The target was Replication factor A protein 3 from Naegleria.

Target sequence: MNAEPVQQHQLLSHPYINGSTIPNYIGKDVTLIGNCASDVNGDTFAVLASDSSMITVYSNNIFNATMDELVMVRGQVESVGDGSFAIRANYIHRIPSSQVFDRNVFNEFINLAETSFRHLFYE

Starting nanobody, numbered sequentially along the chain: QVQLQESGGGLVQAGGSLRLSCAVSGITSNNYDAYWYRQAPGKQRELVAIISSSGSTYYADSAKGRFTISRDNTKNTVYLQMDNLKPEDTAVYYCNALYRRAQYWGQGTQVTVSS

Predicted structure:
């Protein structure tokens, strides 16, 4: 049938991002983990990413975000037209406060995965 | 046109206080979230404080207990009261607002804390 290619360099189908890496993914699906950083205003709220950048999230579903809640957002990156970026979410999940999340360690992971070790995670 | 203009920066000795102001124009309601960021030379910009449209606040660990964000909706102005300033607080401070799916930034105001 086929000499099945064993690996398809999609070890992570939705790359984890922060503000420094999101520009690499315009039009592509990503995962953002961070804290809610605004009230929900219509279909829009903001997430504080691991590098302290603020990323706007658009959602078509009702999502009752609470300030400082840790969330995981999956969706497609859009350019906002003022040099900033947003994620049009198709999935948002609250991460329970019982889970430990170290923002600095996670930010270092993102940066390493995008630079020195990209082949191990995304390619 | 949404515009943000910071003021109130300057030179202050350690232990002193400053109050920064962010005058917001082009938004006639209080339907925006506001933020203070800072950026020291050679460092990434970091969040300092948040005040939401509903008045909820959040502070970065470096700011807790020393800084207070507030807003005066009648003047459409957001404030950052900075007390017990340290040399590590030296940075350009930026105001930011989230309104109708867009972020708006001020030009920044320099804060310099001498020892």
């Amino acid at each position: 049938m086929n000499a099945e290619p064993v690996q398809q360099h999609q070890l992570l189908s939705h790359p984890y991002i922060n503000g420094s890496t999101i520009p690499n993914y315009i039009g592509k699906d990503v995962t953002l983990i961070g804290n809610c950083a605004s009230d929900v205003n219509g279909d829009t709220f903001a997430v504080l990413a691991s590098d302290s950048s603020m990323i706007t999230v658009y959602s078509n579903n009702i999502f009752n975000a609470t300030m400082d809640e840790l969330v995981m957002v999956r969706g497609q990156v859009e350019s906002v037209g003022d040099g900033s970026f947003a994620i049009r979410a198709n999935y948002i999940h609250r991460i329970p406060s019982s889970q430990v999340f170290d923002r600095n360690v996670f930010n270092e992971f993102i940066n390493l995965a995008e630079t020195s070790f990209r082949h191990l995670f995304y390619e | 046109q949404v515009q943000l203009q910071e003021s109130g920066g300057g030179l202050v000795q350690a232990g002193g206080s400053l109050r920064l102001s962010c005058a917001v124009s082009g938004i006639t309601s209080n339907n925006y979230d506001a933020y203070w960021y800072r950026q020291a030379p050679g460092k990434q910009r970091e969040l300092v404080a948040i005040i939401s449209s509903s008045g909820s606040t959040y502070y970065a660990d470096s700011a807790k207990g020393r800084f207070t964000i507030s807003r005066d909706n009648t003047k459409n102005t957001v404030y950052l009261q900075m007390d017990n300033l340290k040399p590590e607080d030296t940075a350009v401070y930026y105001c930011n607002a989230l309104y109708r799916r867009a972020q708006y930034w001020g030009q920044g105001t320099q804060v310099t804390v001498s020892s």

All structures and outcomes described here came from prediction, and none from measurement.

The first variant carried S52G in CDR2, where the serine had hydrogen-bonded to the target's Asp39. Applied to the starting nanobody, the mutation was predicted to favor binding, and it became the working design. Gly52 only grazed Asp39 and Met67, but the binder's Asp33 gained hydrogen bonds to the target's Ser38 and Asp39 backbone. Although a few contacts elsewhere lapsed, removing the side chain may have let the loops settle more comfortably.

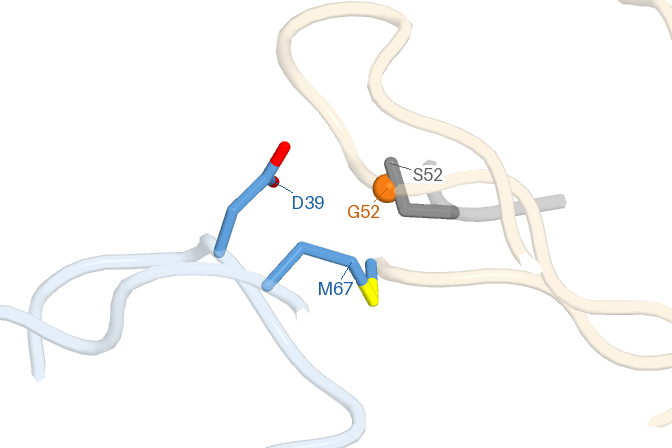
S52G beside target Asp39 and Met67, with the old side chain gray, the new residue orange and target residues blue. In every panel, a dashed line is a polar contact in that particular model; the text follows the consensus of the predictions, so the two can differ.

In S56V+R101F, the replaced serine had hydrogen-bonded to the target's Asp39 and touched Met67, while the CDR3 arginine had formed a salt bridge with Asp43 and lain against Tyr58. The model expected binding to fall sharply and could not place the variant reliably. Both hydrophobic replacements removed polar groups that had paired with target aspartates, so either could have been responsible.

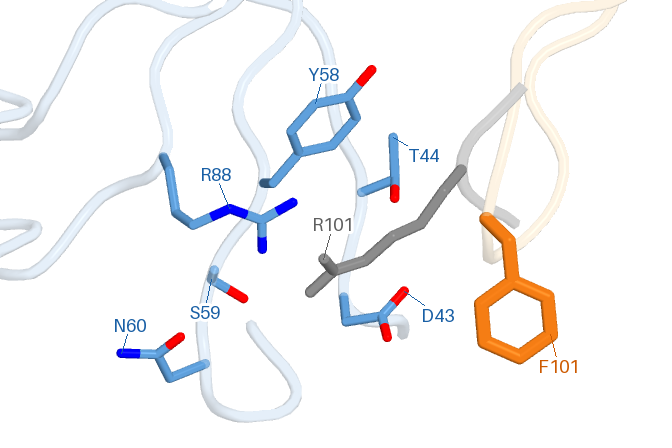
R101F with target Asp43, Tyr58 and Arg88.

S54D changed a serine that had hydrogen-bonded to the target's Asp39 through both backbone and side chain. It was a large predicted loss for binding, leaving no dependable model of the complex. The short aspartate side chain plausibly held its negative charge too close to that of Asp39.

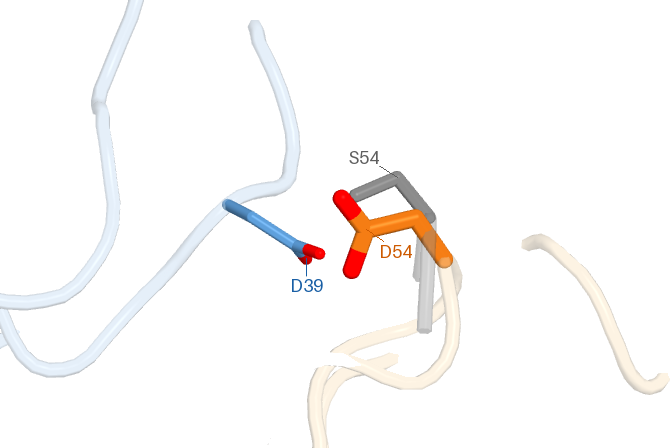
S54D with target Asp39.

S54E replaced the same Asp39-bonded serine with glutamate. Predicted binding improved, and the mutation joined the working design. Glu54 kept the backbone hydrogen bond and rested against Asp39, while the binder's Gly55 and Ser56 gained backbone bonds to that residue. Since aspartate and glutamate carry the same charge, length probably mattered: the extra methylene could let the carboxylate point away while the loop closed around Asp39.

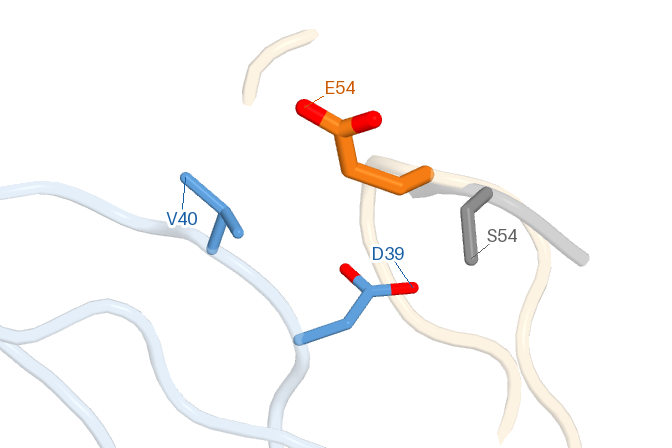
S54E with target Asp39 and Val40.

Y35W+S53E altered a CDR1 tyrosine that had bonded to the target's Ala37 backbone and touched Met54, together with a serine hydrogen-bonded to Asp39. Applied to the working design, the pair was computed to disfavor binding strongly. No credible binding arrangement emerged. Each mutation removed a hydrogen-bonding hydroxyl, but their effects could not be separated here.

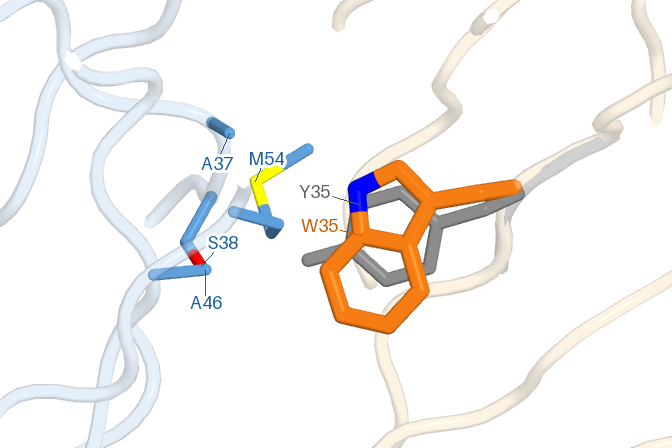
Y35W, overlaid on the earlier design's pose, with target Ala37 and Met54.

S53E+Y58R combined the same change at the Asp39-bonded serine with replacement of the binder's Tyr58, which had lain against the target's Leu48, Met67 and Asp68. The model expected binding to fall. Glu53 touched Val40 but held Asp39 only through its backbone. Arg58 formed a salt bridge with Asp68, yet lost Leu48 and Met67 and approached the target's like-charged Arg103. Either site could have contributed to the decline.

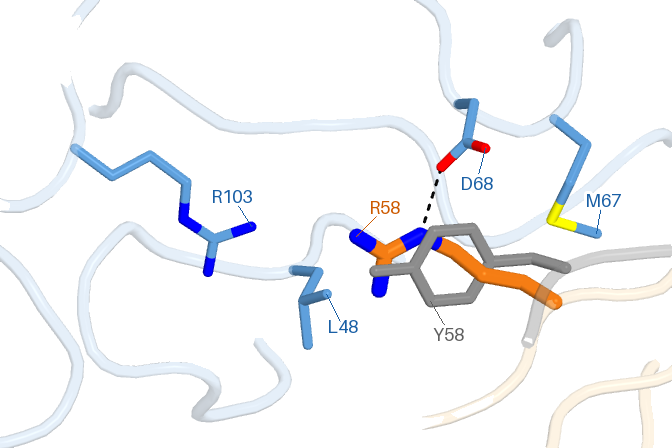
Y58R with target Leu48, Met67, Asp68 and Arg103.

S53N+G55S changed two residues whose backbones had bonded to the target's Asp39, with Ser53 also contributing its hydroxyl. The pair was a predicted loss for binding. Ser55 preserved its backbone bond, whereas Asn53 lost both bonds and touched Val40 instead. A loosened grip on Asp39 seemed the likely cause, although neither mutation was tested alone.

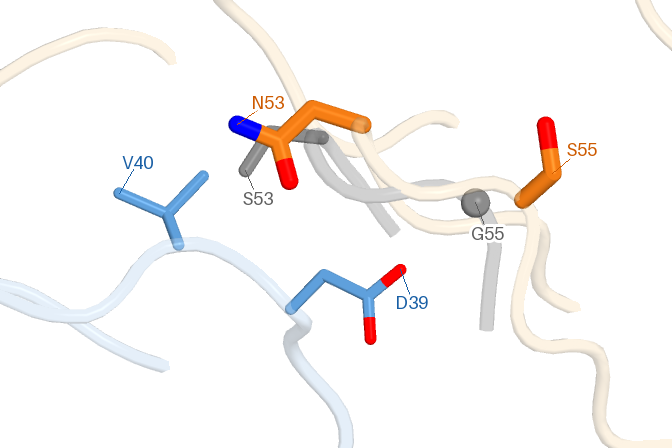
S53N+G55S with target Asp39 and Val40.

D33Y+Y35L replaced two CDR1 residues: Asp33 had hydrogen-bonded to the target's Ser38, near the like charge of Asp39, and Tyr35 had contacted Ala37 and Met54. Predicted binding worsened greatly, and the nanobody's position became uncertain. Any relief of repulsion was perhaps outweighed by lost hydrogen bonds or by the altered shape of the loop.

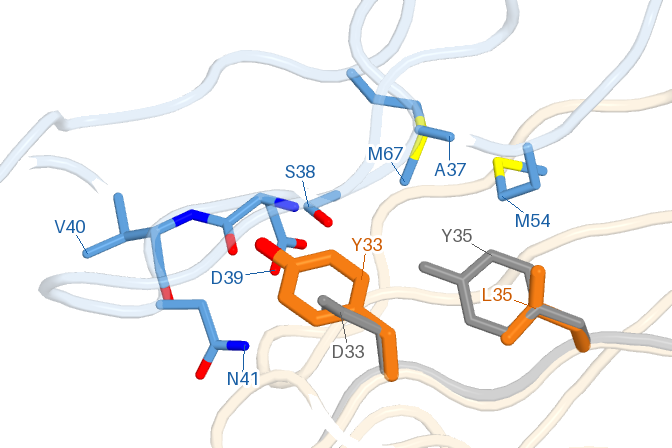
D33Y+Y35L, overlaid on the earlier design's pose, with target Ala37, Ser38, Asp39 and Met54.

In I50D+R101Y, the original isoleucine had sat against the target's Ala37 and Met67, and the arginine had contacted its Tyr58 near Arg88. The combination was predicted to disfavor binding heavily, again without a trustworthy complex. Burying a carboxylate against a nonpolar patch is usually costly, which offered one explanation, but the loss of arginine may also have mattered.

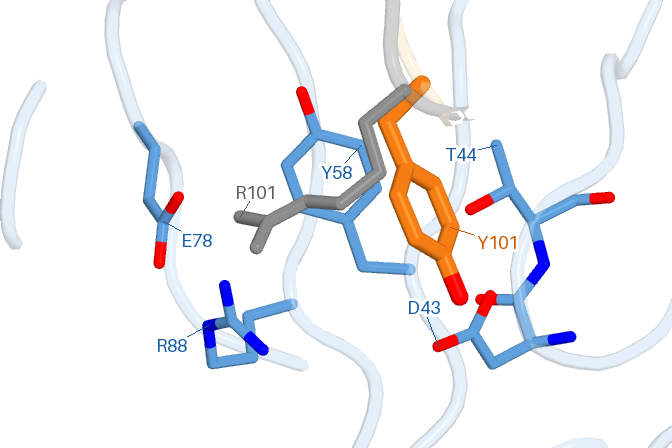
R101Y, overlaid on the earlier design's pose, with target Asp43, Tyr58 and Arg88.

Y58R was then tested alone, removing the binder's aromatic ring from the target's Leu48, Met67 and Asp68. The model expected binding to fall. As before, arginine paired with Asp68, gave up both hydrophobic contacts and lay near Arg103. The new salt bridge apparently could not repay the lost packing and nearby repulsion, so this mutation could account for at least part of the decline with S53E+Y58R.

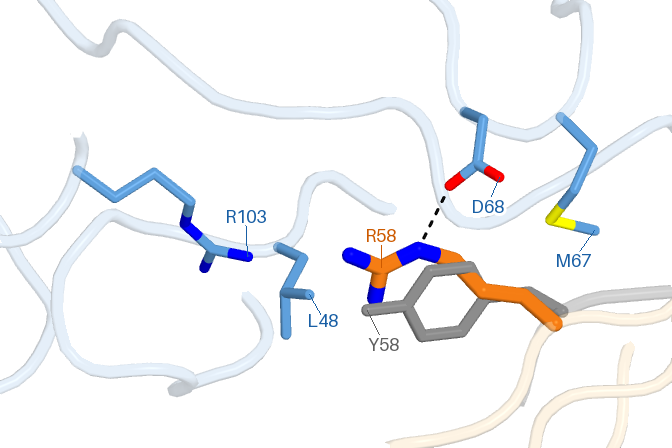
Y58R on its own, with target Leu48, Met67, Asp68 and Arg103.

S56A+R101I replaced a serine that had bonded to the target's Asp39 and touched Met67, and the arginine that had lain along its Tyr58. This was a large computed loss for binding. Ala56 retained its packing and backbone bond but lacked the hydroxyl bond. Ile101 touched Val80 instead of Tyr58, and the binder's Gln103 lost a hydrogen bond to the target's Thr56. Weakened contacts in both loops probably contributed.

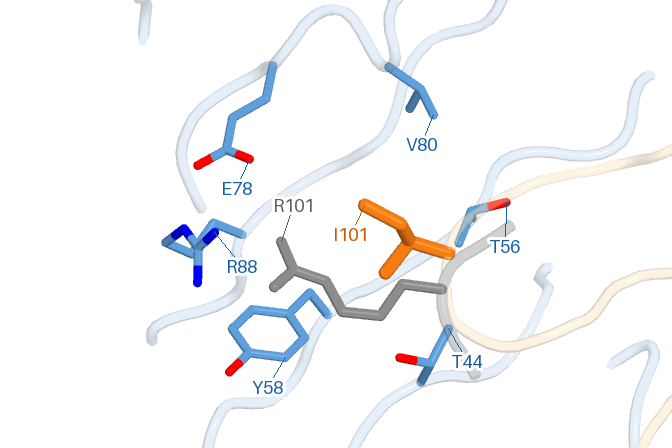
R101I with target Thr56, Tyr58 and Val80.

S53D alone changed the serine whose backbone and hydroxyl had both engaged the target's Asp39. Predicted binding worsened severely, and the model found no convincing placement. Exchanging a hydrogen-bond donor for a negative charge right beside Asp39 was the probable cause.

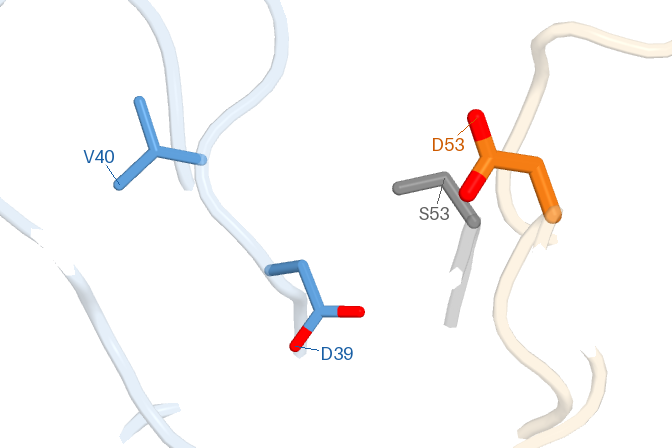
S53D with target Asp39 and Val40.

S53T+R101K made conservative changes to the Asp39-bonded serine and to the arginine that had contacted the target's Tyr58. Applied to the working design, it was predicted to disfavor binding. Lys101 reproduced the arginine's contacts, whereas Thr53 kept only the backbone bond to Asp39. This suggested that even a branched hydroxyl side chain fitted position 53 poorly, though lysine could not be excluded as a cause.

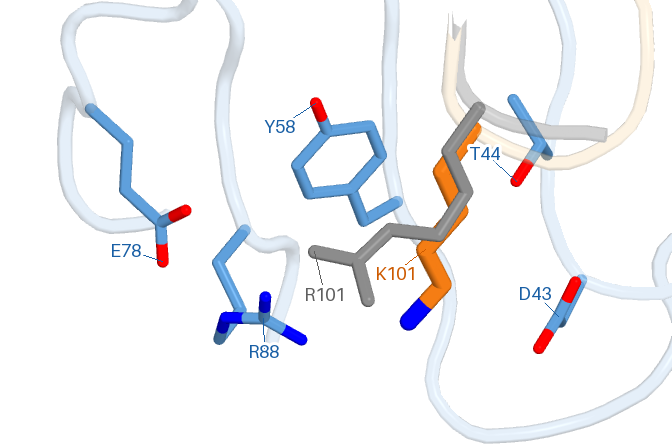
R101K with target Asp43, Tyr58 and Arg88.

I50S+E54R replaced the isoleucine against the target's Ala37 and Met67 and the glutamate against Asp39. The model expected binding to fall steeply. Arg54 added hydrogen bonds to Asn64 and the backbones of Asp39 and Ala65, but Ser50 scarcely reached either hydrophobic partner. Lost packing may have outweighed the polar gains, and the value of arginine itself remained unresolved.

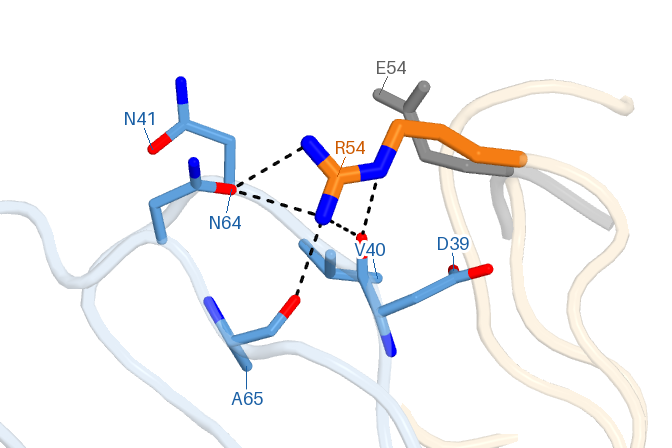
E54R with target Asp39, Asn64 and Ala65.

I50L exchanged the isoleucine touching the target's Ala37 and Met67 for its isomer. It was a large predicted loss for binding. Leu50 kept Met67 but lost Ala37, and the binder's Tyr58 lost contact with Met67 and Asp68. With size and hydrophobicity essentially unchanged, the patch appeared to depend on isoleucine's particular branching.

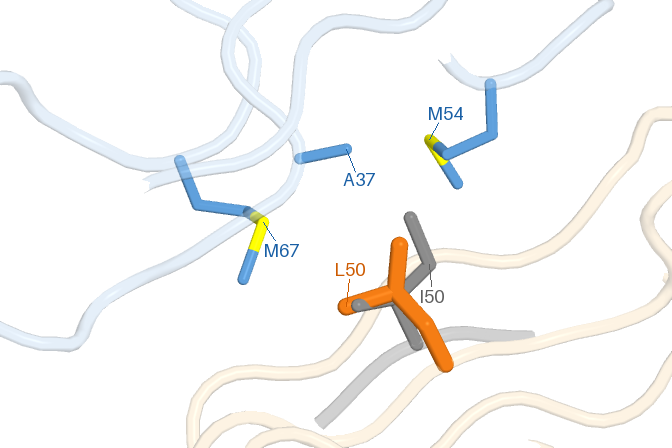
I50L with target Ala37, Met54 and Met67.

Y35W+A102L replaced the tyrosine that had bonded to the target's Ala37 backbone and touched Met54, along with a CDR3 alanine that had no consistent target contact. Predicted binding improved, and both mutations were retained. Trp35 lay against Met54 without the Ala37 bond, and Leu102 only brushed Val80. The binder's Tyr37 gained hydrogen bonds to the backbones of target Ser52 and Met54, while Ile50 reached Met54 and Leu47 left it. A better fit around Met54 may have explained the gain, though neither mutation could be credited alone. The result also suggested that Y35W+S53E had suffered from the glutamate or from that particular pairing.

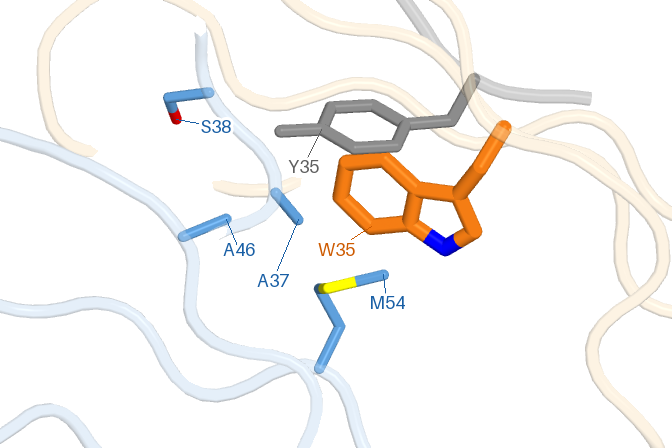
Y35W with target Ala37, Ala46 and Met54.

The best design therefore carried Y35W+S52G+S54E+A102L. It was predicted to bind far better than the starting nanobody, with a confidently modelled interface.

Final sequence: QVQLQESGGGLVQAGGSLRLSCAVSGITSNNYDAWWYRQAPGKQRELVAIIGSEGSTYYADSAKGRFTISRDNTKNTVYLQMDNLKPEDTAVYYCNALYRRLQYWGQGTQVTVSS

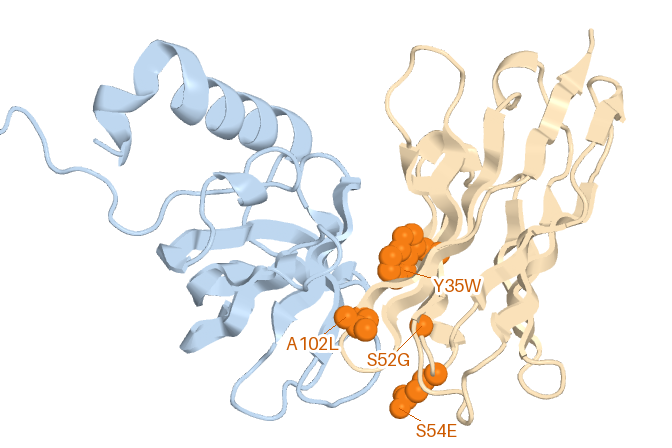
The final complex, with the target pale blue, the binder pale orange and the side chains that differ from the start as orange spheres.

Overall, the predictions favored a CDR2 loop that wrapped the target's Asp39 in backbone hydrogen bonds from binder positions 53 to 56, supported by serine hydroxyls at 53 and 56. Glycine suited position 52 and glutamate suited 54, whereas aspartate at 53 or 54 was strongly disfavored. The target's nonpolar Ala37, Met54 and Met67 were best served by isoleucine at binder position 50, with tyrosine at 58 covering Met67 and tryptophan at 35, introduced alongside Leu102, covering Met54.

At the edges, the binder's Asp33 bonded to the target's Ser38, Tyr37 and Gln103 bonded to the Met54 backbone, and Arg101 contacted the target's Asp43, Thr44 and Tyr58. Every variant lacking Arg101 or Ser56 fared worse, although each also carried a second mutation. The predictions thus argued against placing short acidic side chains beside Asp39, replacing Ser53, reshaping Ile50, or trading the aromatic packing at position 58 for a salt bridge.